Biochemist: How does a nanobody hold a site that combines greasy helical side chains with polar loops? The target is a CtsR family transcriptional regulator from Bacillota.

Target: MASLTDIIEAYILSLVEEGGGVAEIQRTYLAEYFNCVPSQITYVLSSRFQPERGYIVESKRGGGGYIRVVRLELSDGVAGIMRSVGKSLSQDEAHGYLLRLFDEGLIDAKCYRMMQAALSRDTLALDLPHRDWLRARMFKALLHAYFSAAEDKE

Starting nanobody: EVQLVESGGGVVQPGRSLRLSCAASGFTYSNDSQHWVRQAPGKGLEWIGNIRSDGSIKYNPSLKSLVTISRDDSTNTLYLQMNSLRAEDTAIYYCARIVFDEETQETIEYWGKGTLVTVSS

Co-folded model of the target and the binder:
């Protein structure tokens, strides 16, 4: 069943394609186009343009809700791991994913050691379930940043 | 009773033109936008464009040169003119009206049932 969310997603995808992998959008402008509230646009961005699908969404303060949507080229191995990491990630799961990424040459030893230390139980220092919720968010954010930086060097 | 009814679909040959209509009834809203969207077989929804209550029109950039949106306020009818049709334009075409209720701060969506356009030699 078609919905306004699907229309907004399709429009943003068309802008990203036309812009060669980048679209710059004002949330209020988009809401005006679709005769909806800006929170609807926020929902679309958070639900349909996730790092697991290879997108970076950047917000800039001021300017009526300015947003930059970037399509990031990720390898199948990285994308697969990102999709497997849900809302919760244990220390053992994180270690397993990092080891796989390192063994496949997708991250270097420095990235592997930094992430292992940052995501450790002792570093996060929270009770369950919040520790594993934060670990999942940090894991995704750190890998996203790593591959964005590597893409810039390339 | 609020109703949107699309018409004008059918089988057409590549290179031809076709005009779709969307007749609206039961609408009393003054702050709305009227949209055309399409869905090709096995594909996601594609936004074609809209016309807002102030008369401003926006198009999907990839379709801008191929389509024209207009309306007739006396008959409450929305139109989509499509030119130089291609096989990839085969889709179900829907009209939608998006109404923003300023009192409730809610968005209300009205959708037609769609009309099929098949572009085939």
């Amino acid at each position: 069943m078609a919905s306004l969310t699907d229309i907004i997603e399709a429009y943003i995808l068309s802008l990203v394609e036309e812009g060669g992998g980048v679209a710059e959008i004002q949330r209020t402008y988009l809401a005006e186009y679709f005769n909806c509230v800006p929170s609807q646009i926020t929902y679309v961005l958070s639900s349909r343009f996730q790092p697991e699908r290879g997108y970076i969404v950047e917000s800039k303060r001021g300017g009526g809700g300015y947003i930059r949507v970037v399509r990031l080229e990720l390898s199948d191995g990285v994308a697969g791991i990102m999709r497997s990491v849900g809302k919760s990630l244990s220390q053992d799961e994180a270690h397993g994913y990092l080891l796989r990424l390192f063994d496949e040459g997708l991250i270097d030893a420095k990235c592997y050691r930094m992430m292992q230390a940052a995501l450790s139980r002792d570093t996060l220092a929270l009770d369950l379930p919040h520790r594993d919720w934060l670990r999942a968010r940090m894991f995704k954010a750190l890998l996203h940043a790593y591959f964005s930086a590597a893409e810039d060097k390339e | 009773e609020v109703q949107l009814v699309e018409s004008g679909g059918g089988v057409v040959q590549p290179g031809r033109s076709l005009r779709l209509s969307c007749a609206a009834s039961g609408f009393t809203y003054s702050n709305d936008s009227q949209h055309w969207v399409r869905q090709a077989p096995g594909k996601g929804l594609e936004w074609i464009g809209n016309i807002r209550s102030d008369g401003s029109i926006k198009y999907n950039p990839s379709l801008k040169s191929l389509v024209t949106i207009s309306r007739d306020d006396s008959t409450n009818t929305l139109y989509l003119q499509m030119n130089s049709l291609r096989a990839e334009d085969t889709a179900i075409y829907y009209c939608a009206r998006i109404v923003f209720d300023e009192e409730t701060q809610e968005t209300i969506e009205y959708w037609g049932k769609g009309t099929l356009v098949t572009v085939s030699s």

Structural biologist: It must cover the nonpolar surface while satisfying any polar groups it buries. Structures and binding outcomes here are all computed, not measured. Numbering runs sequentially along each chain, without an antibody scheme.

Biochemist: The binder's D32 in CDR1 and F100 in CDR3 graze target N35. Is binding lost with D32Y+F100Y?

Structural biologist: Yes, predicted binding declines. No reliable pose emerges, and neither tyrosine can be blamed individually.

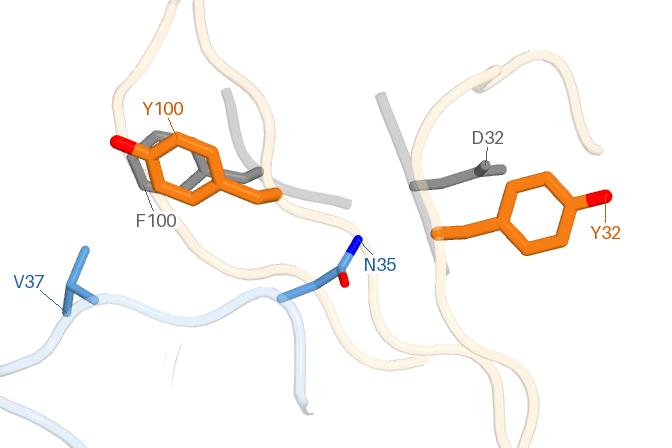
D32Y+F100Y near target N35 and V37, with old side chains gray, new ones orange and target residues blue. Dashes in these pictures mark polar contacts in a single prediction; the text counts only contacts that most of the models share.

Biochemist: R52 in CDR2 rests against target E32 and hydrogen-bonds to its backbone. Does R52E damage binding?

Structural biologist: It does; modelled binding suffers, and the pose is uncertain. Glutamate cannot donate that bond, and perhaps nothing in this design compensates.

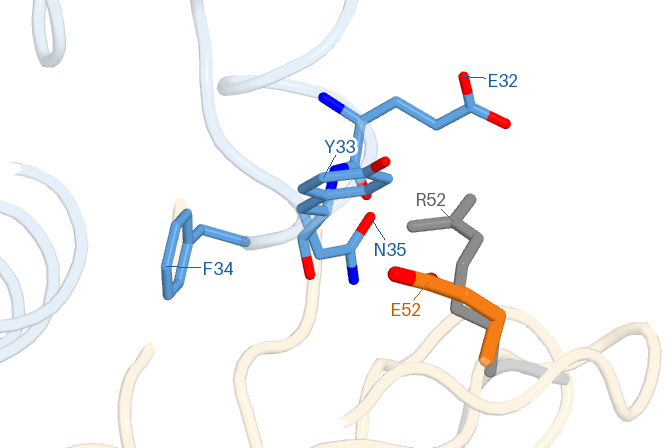
R52E overlaid on the earlier pose, near target E32, Y33, F34 and N35.

Biochemist: T107 in CDR3 brushes target L4, N35, C36 and V37. Does T107S weaken or strengthen the grip?

Structural biologist: Strengthens it, in the prediction, so this becomes the working design. Serine hydrogen-bonds to the backbone of target N35. Binder F100 gains contact with target C36, while binder P61 leaves target L15. Dropping the methyl probably lets the hydroxyl settle against the loop.

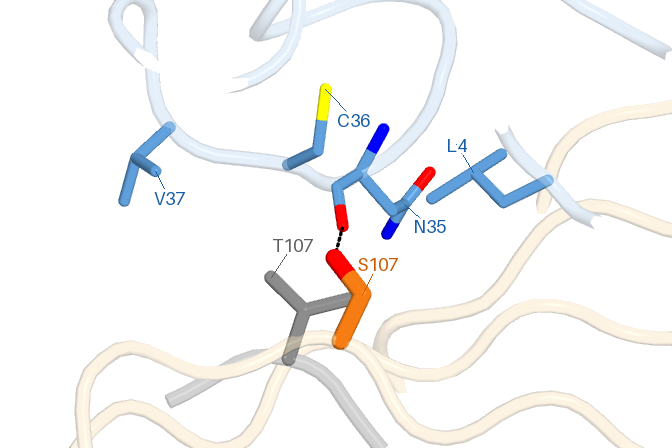
T107S beside target L4, N35, C36 and V37.

Biochemist: S33 in CDR1 skims target Y33, F34 and N35, and A96 in CDR3 just reaches target I7. Is binding lost with S33T+A96F?

Structural biologist: Yes, predicted binding falls sharply, with no dependable pose. Phenylalanine may crowd the helix, but the edits aren't separated.

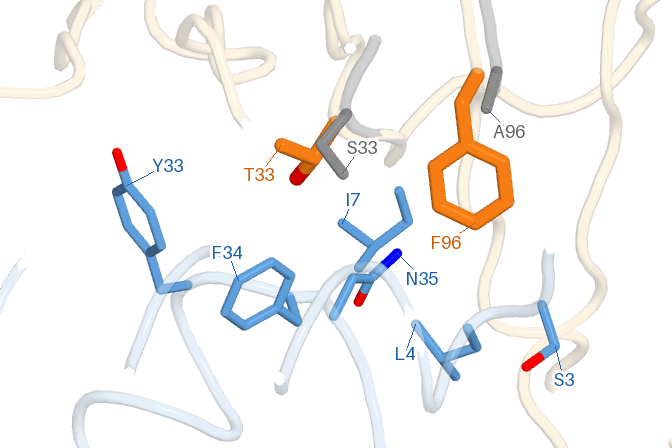
S33T+A96F near target I7, Y33, F34 and N35.

Biochemist: Binder S33 lightly touches the target, and S107 bonds to the backbone of target N35. Assess whether S33Q+S107E damages binding.

Structural biologist: It does; computed binding suffers badly, and no convincing pose appears. Both side chains lengthen, possibly beyond the room available.

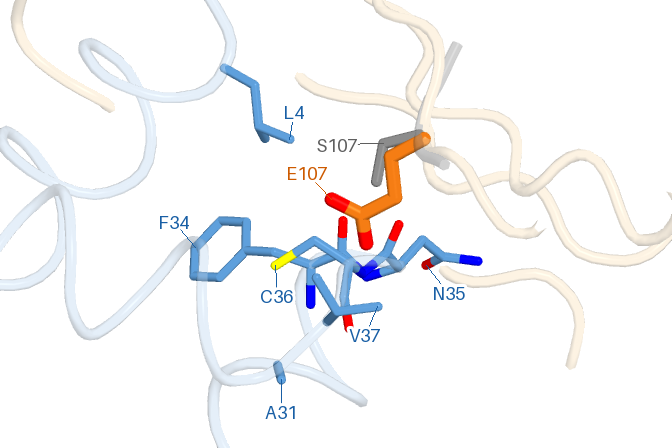
S107E overlaid on the earlier pose, near target L4, N35 and C36.

Biochemist: K58 in CDR2 lies against target Y11 and Y33 and hydrogen-bonds to target Y29. Does K58R+S107R, which also replaces the loop-binding serine, weaken or strengthen the grip?

Structural biologist: Weakens it greatly, by prediction. The pose is unresolved, though arginine plausibly cannot fit where serine does.

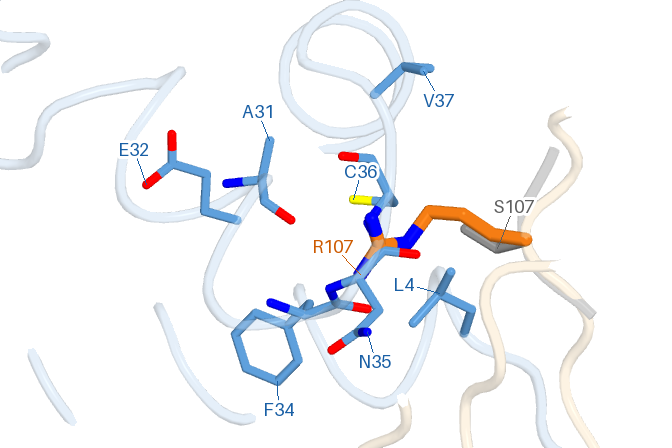
S107R overlaid on the earlier pose, near target E32, N35 and C36.

Biochemist: Is binding lost with S33I+S107K, replacing both binder serines beside target N35?

Structural biologist: Yes, expected binding drops steeply, without a trustworthy pose. Added bulk or the missing hydroxyls could be responsible.

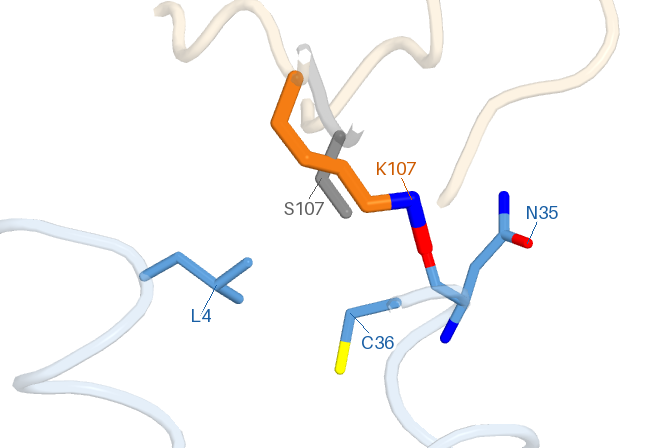
S107K beside target L4, N35 and C36.

Biochemist: Binder A96 sits at the edge of target I7. Does A96I alone damage binding?

Structural biologist: It does; predicted binding suffers. Yet isoleucine nestles against target I7, and binder I98 gains contact with target F34. The contacts don't explain this decline.

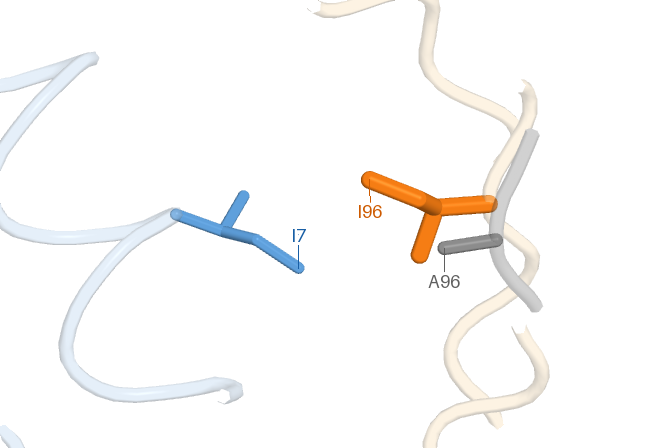
A96I beside target I7.

Biochemist: N50 in CDR2 touches and hydrogen-bonds to target Y33. Does N50A weaken or strengthen the grip?

Structural biologist: Strengthens it in the model, and the working design takes this edit. Alanine still touches that tyrosine and bonds to it through its own backbone. The amide seems dispensable, and removing it may spare the cost of burying a polar group.

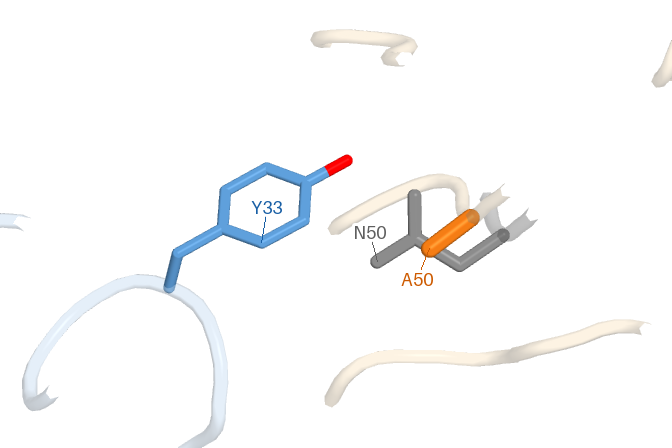
N50A beside target Y33.

Biochemist: I98 in CDR3 contacts target L4 and N35, its backbone bonding to the latter. Is binding lost with I98T+S107Y, which also removes serine's bond to that loop?

Structural biologist: Yes, predicted binding declines severely, leaving no credible pose. Reduced hydrophobic cover and an oversized ring are both plausible causes.

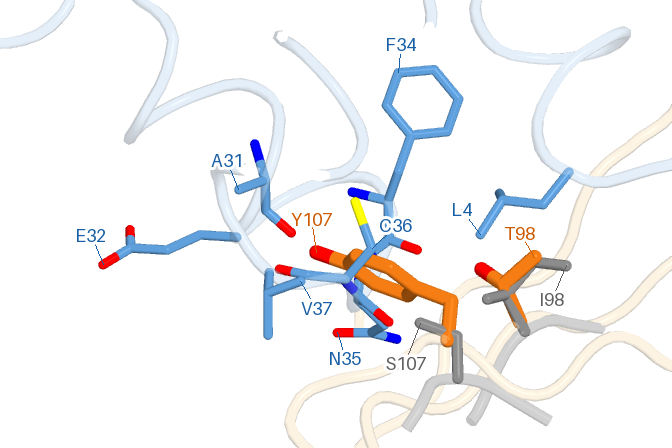
I98T+S107Y overlaid on the earlier pose, near target L4, F34 and N35.

Biochemist: Binder R52 now leans on target Y33. E109 in CDR3 contacts target S3 and L4, bonding to the L4 backbone. Assess whether R52W+E109Y damages binding.

Structural biologist: It does; modelled binding suffers heavily, and the mutant cannot be placed reliably. Aromatic rings may suit these partly polar surroundings poorly.

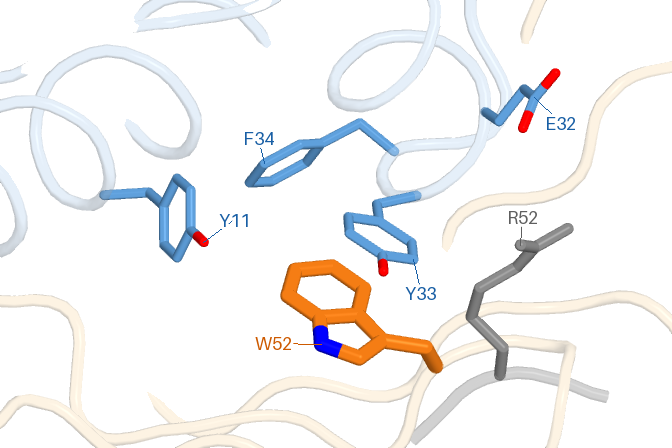
R52W near target Y11, E32, Y33 and F34.

Biochemist: N31 in CDR1 grazes target N35, while binder R52 meets target Y33. Does N31D+R52N weaken or strengthen the grip?

Structural biologist: Weakens it markedly, by prediction. The backbone of binder D31 bonds to target N35, and binder N52 keeps the tyrosine contact, so the contacts leave the loss unexplained.

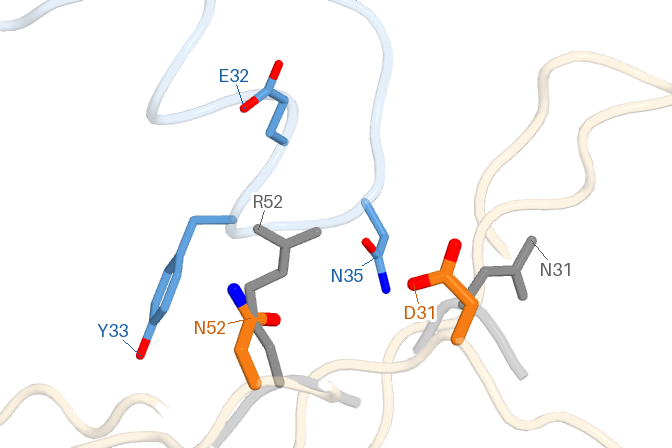
N31D+R52N near target E32, Y33 and N35.

Biochemist: I57 in CDR2 hardly reaches target Y33. Is binding lost with I57F?

Structural biologist: No, predicted binding is preserved. Phenylalanine stays peripheral too, which probably explains the tolerance, although binder K58 picks up contact with target Y11. The working design keeps isoleucine.

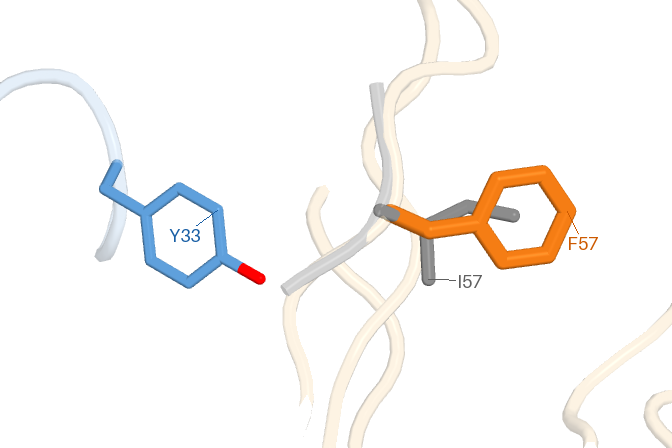
I57F beside target Y33.

Biochemist: Binder S107 still bonds to the backbone of target N35. Does the reversal S107T damage binding?

Structural biologist: It does; computed binding suffers greatly. Threonine keeps the bond and presses against target L4 and C36, so that bond alone cannot explain serine's advantage. The methyl may strain a close fit.

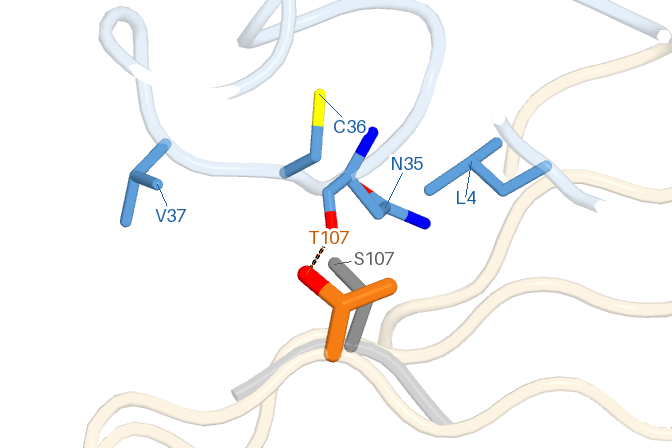
S107T beside target L4, N35, C36 and V37.

Biochemist: Binder R52 contacts target Y33, and binder F100 covers target N35, C36 and V37. Does R52K+F100L weaken or strengthen the grip?

Structural biologist: Strengthens it, the model predicts, and both edits join the working design. Lysine keeps the tyrosine contact and hydrogen-bonds to target N35 and the backbone of target E32 and Y33. Leucine retains target N35 and C36, while binder Q105 reaches target V37. The new bonds may help, but neither edit is isolated.

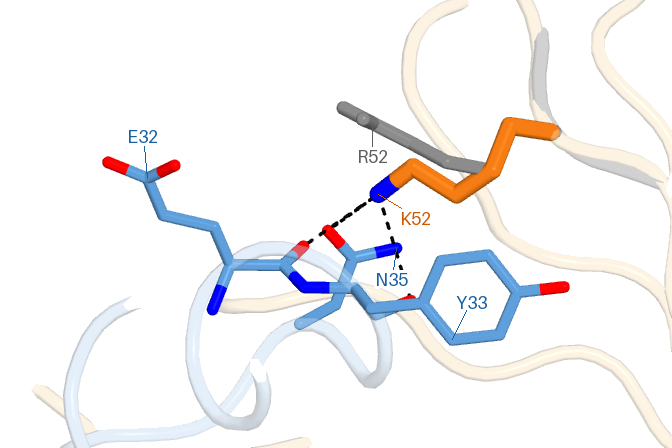
R52K near target E32, Y33 and N35, with the old binder overlaid on the new pose.

Biochemist: Binder K52 makes those bonds, and binder S33 now bonds to target N35. Is binding lost with S33N+K52E?

Structural biologist: No, predicted binding improves, and both edits are kept. Both new residues touch target Y33, asparagine bonding to its backbone and glutamate also hydrogen-bonding to that residue. Binder H35 joins them, and binder V37 and W47 meet target I7. Binder A50, L100 and Q105 lose contact with target Y33, C36 and V37, respectively. Since glutamate here hurt earlier, its value probably depends on its neighbours.

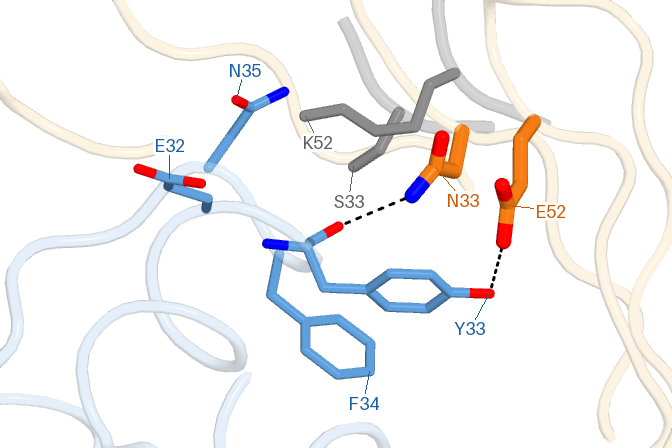
S33N+K52E near target E32, Y33, F34 and N35.

Biochemist: Binder E109 still contacts target S3 and L4, bonding to the L4 backbone. Assess whether E109F damages binding.

Structural biologist: It does; expected binding suffers badly. Phenylalanine touches target S3, L4 and I7 but cannot make that bond. Binder W47 and I98 leave target I7, and binder E52 loses its bond to target Y33, though binder I98 gains target N35 and binder W111 gains target M1. E109 probably anchors the binder's alignment.

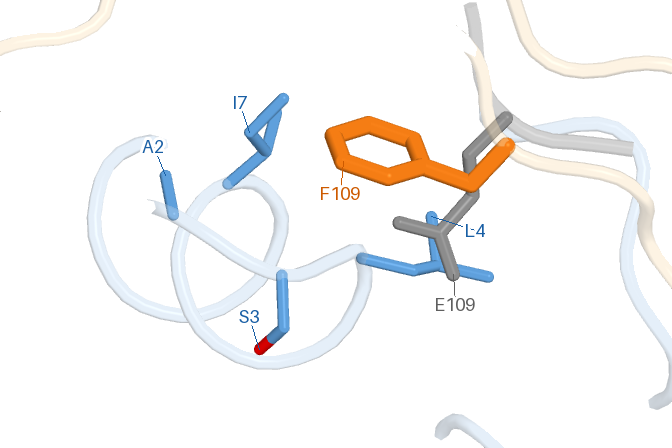
E109F near target A2, S3, L4 and I7.

Biochemist: Which design comes out best?

Structural biologist: The one carrying S33N+N50A+R52E+F100L+T107S. It has a confidently modelled interface and far better predicted binding than the start.

Its sequence: EVQLVESGGGVVQPGRSLRLSCAASGFTYSNDNQHWVRQAPGKGLEWIGAIESDGSIKYNPSLKSLVTISRDDSTNTLYLQMNSLRAEDTAIYYCARIVLDEETQESIEYWGKGTLVTVSS

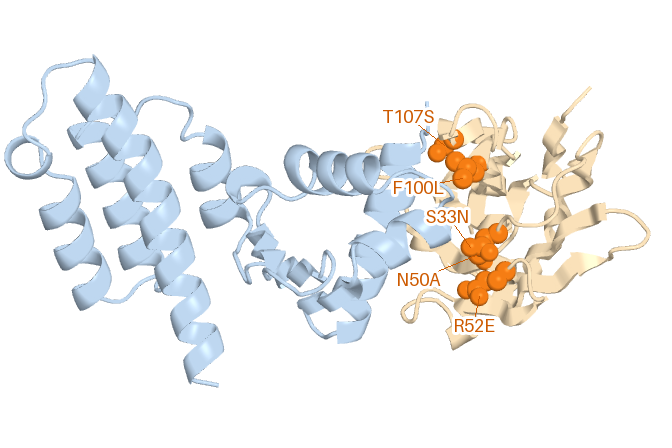
The final complex, with target pale blue, binder pale orange and side chains that differ from the start as orange spheres.

Biochemist: What does this target want from a binder?

Structural biologist: The predictions favor hydrophobic cover around target I7, supplied by binder V37, L45, W47, I98 and W111, with binder H35 also reaching target Y33 and F34. Around that, they favor polar side chains that meet the target's backbone: E109 at target L4, a small S107 at target N35, and N33 at target Y33. In the binder, N33 is favored together with E52, in a design already carrying A50 and L100.

They disfavor enlarging binder positions 96 or 107, putting an aromatic ring at 109, and introducing E52 alone into the starting design. Extra contacts by themselves do not ensure better predicted binding.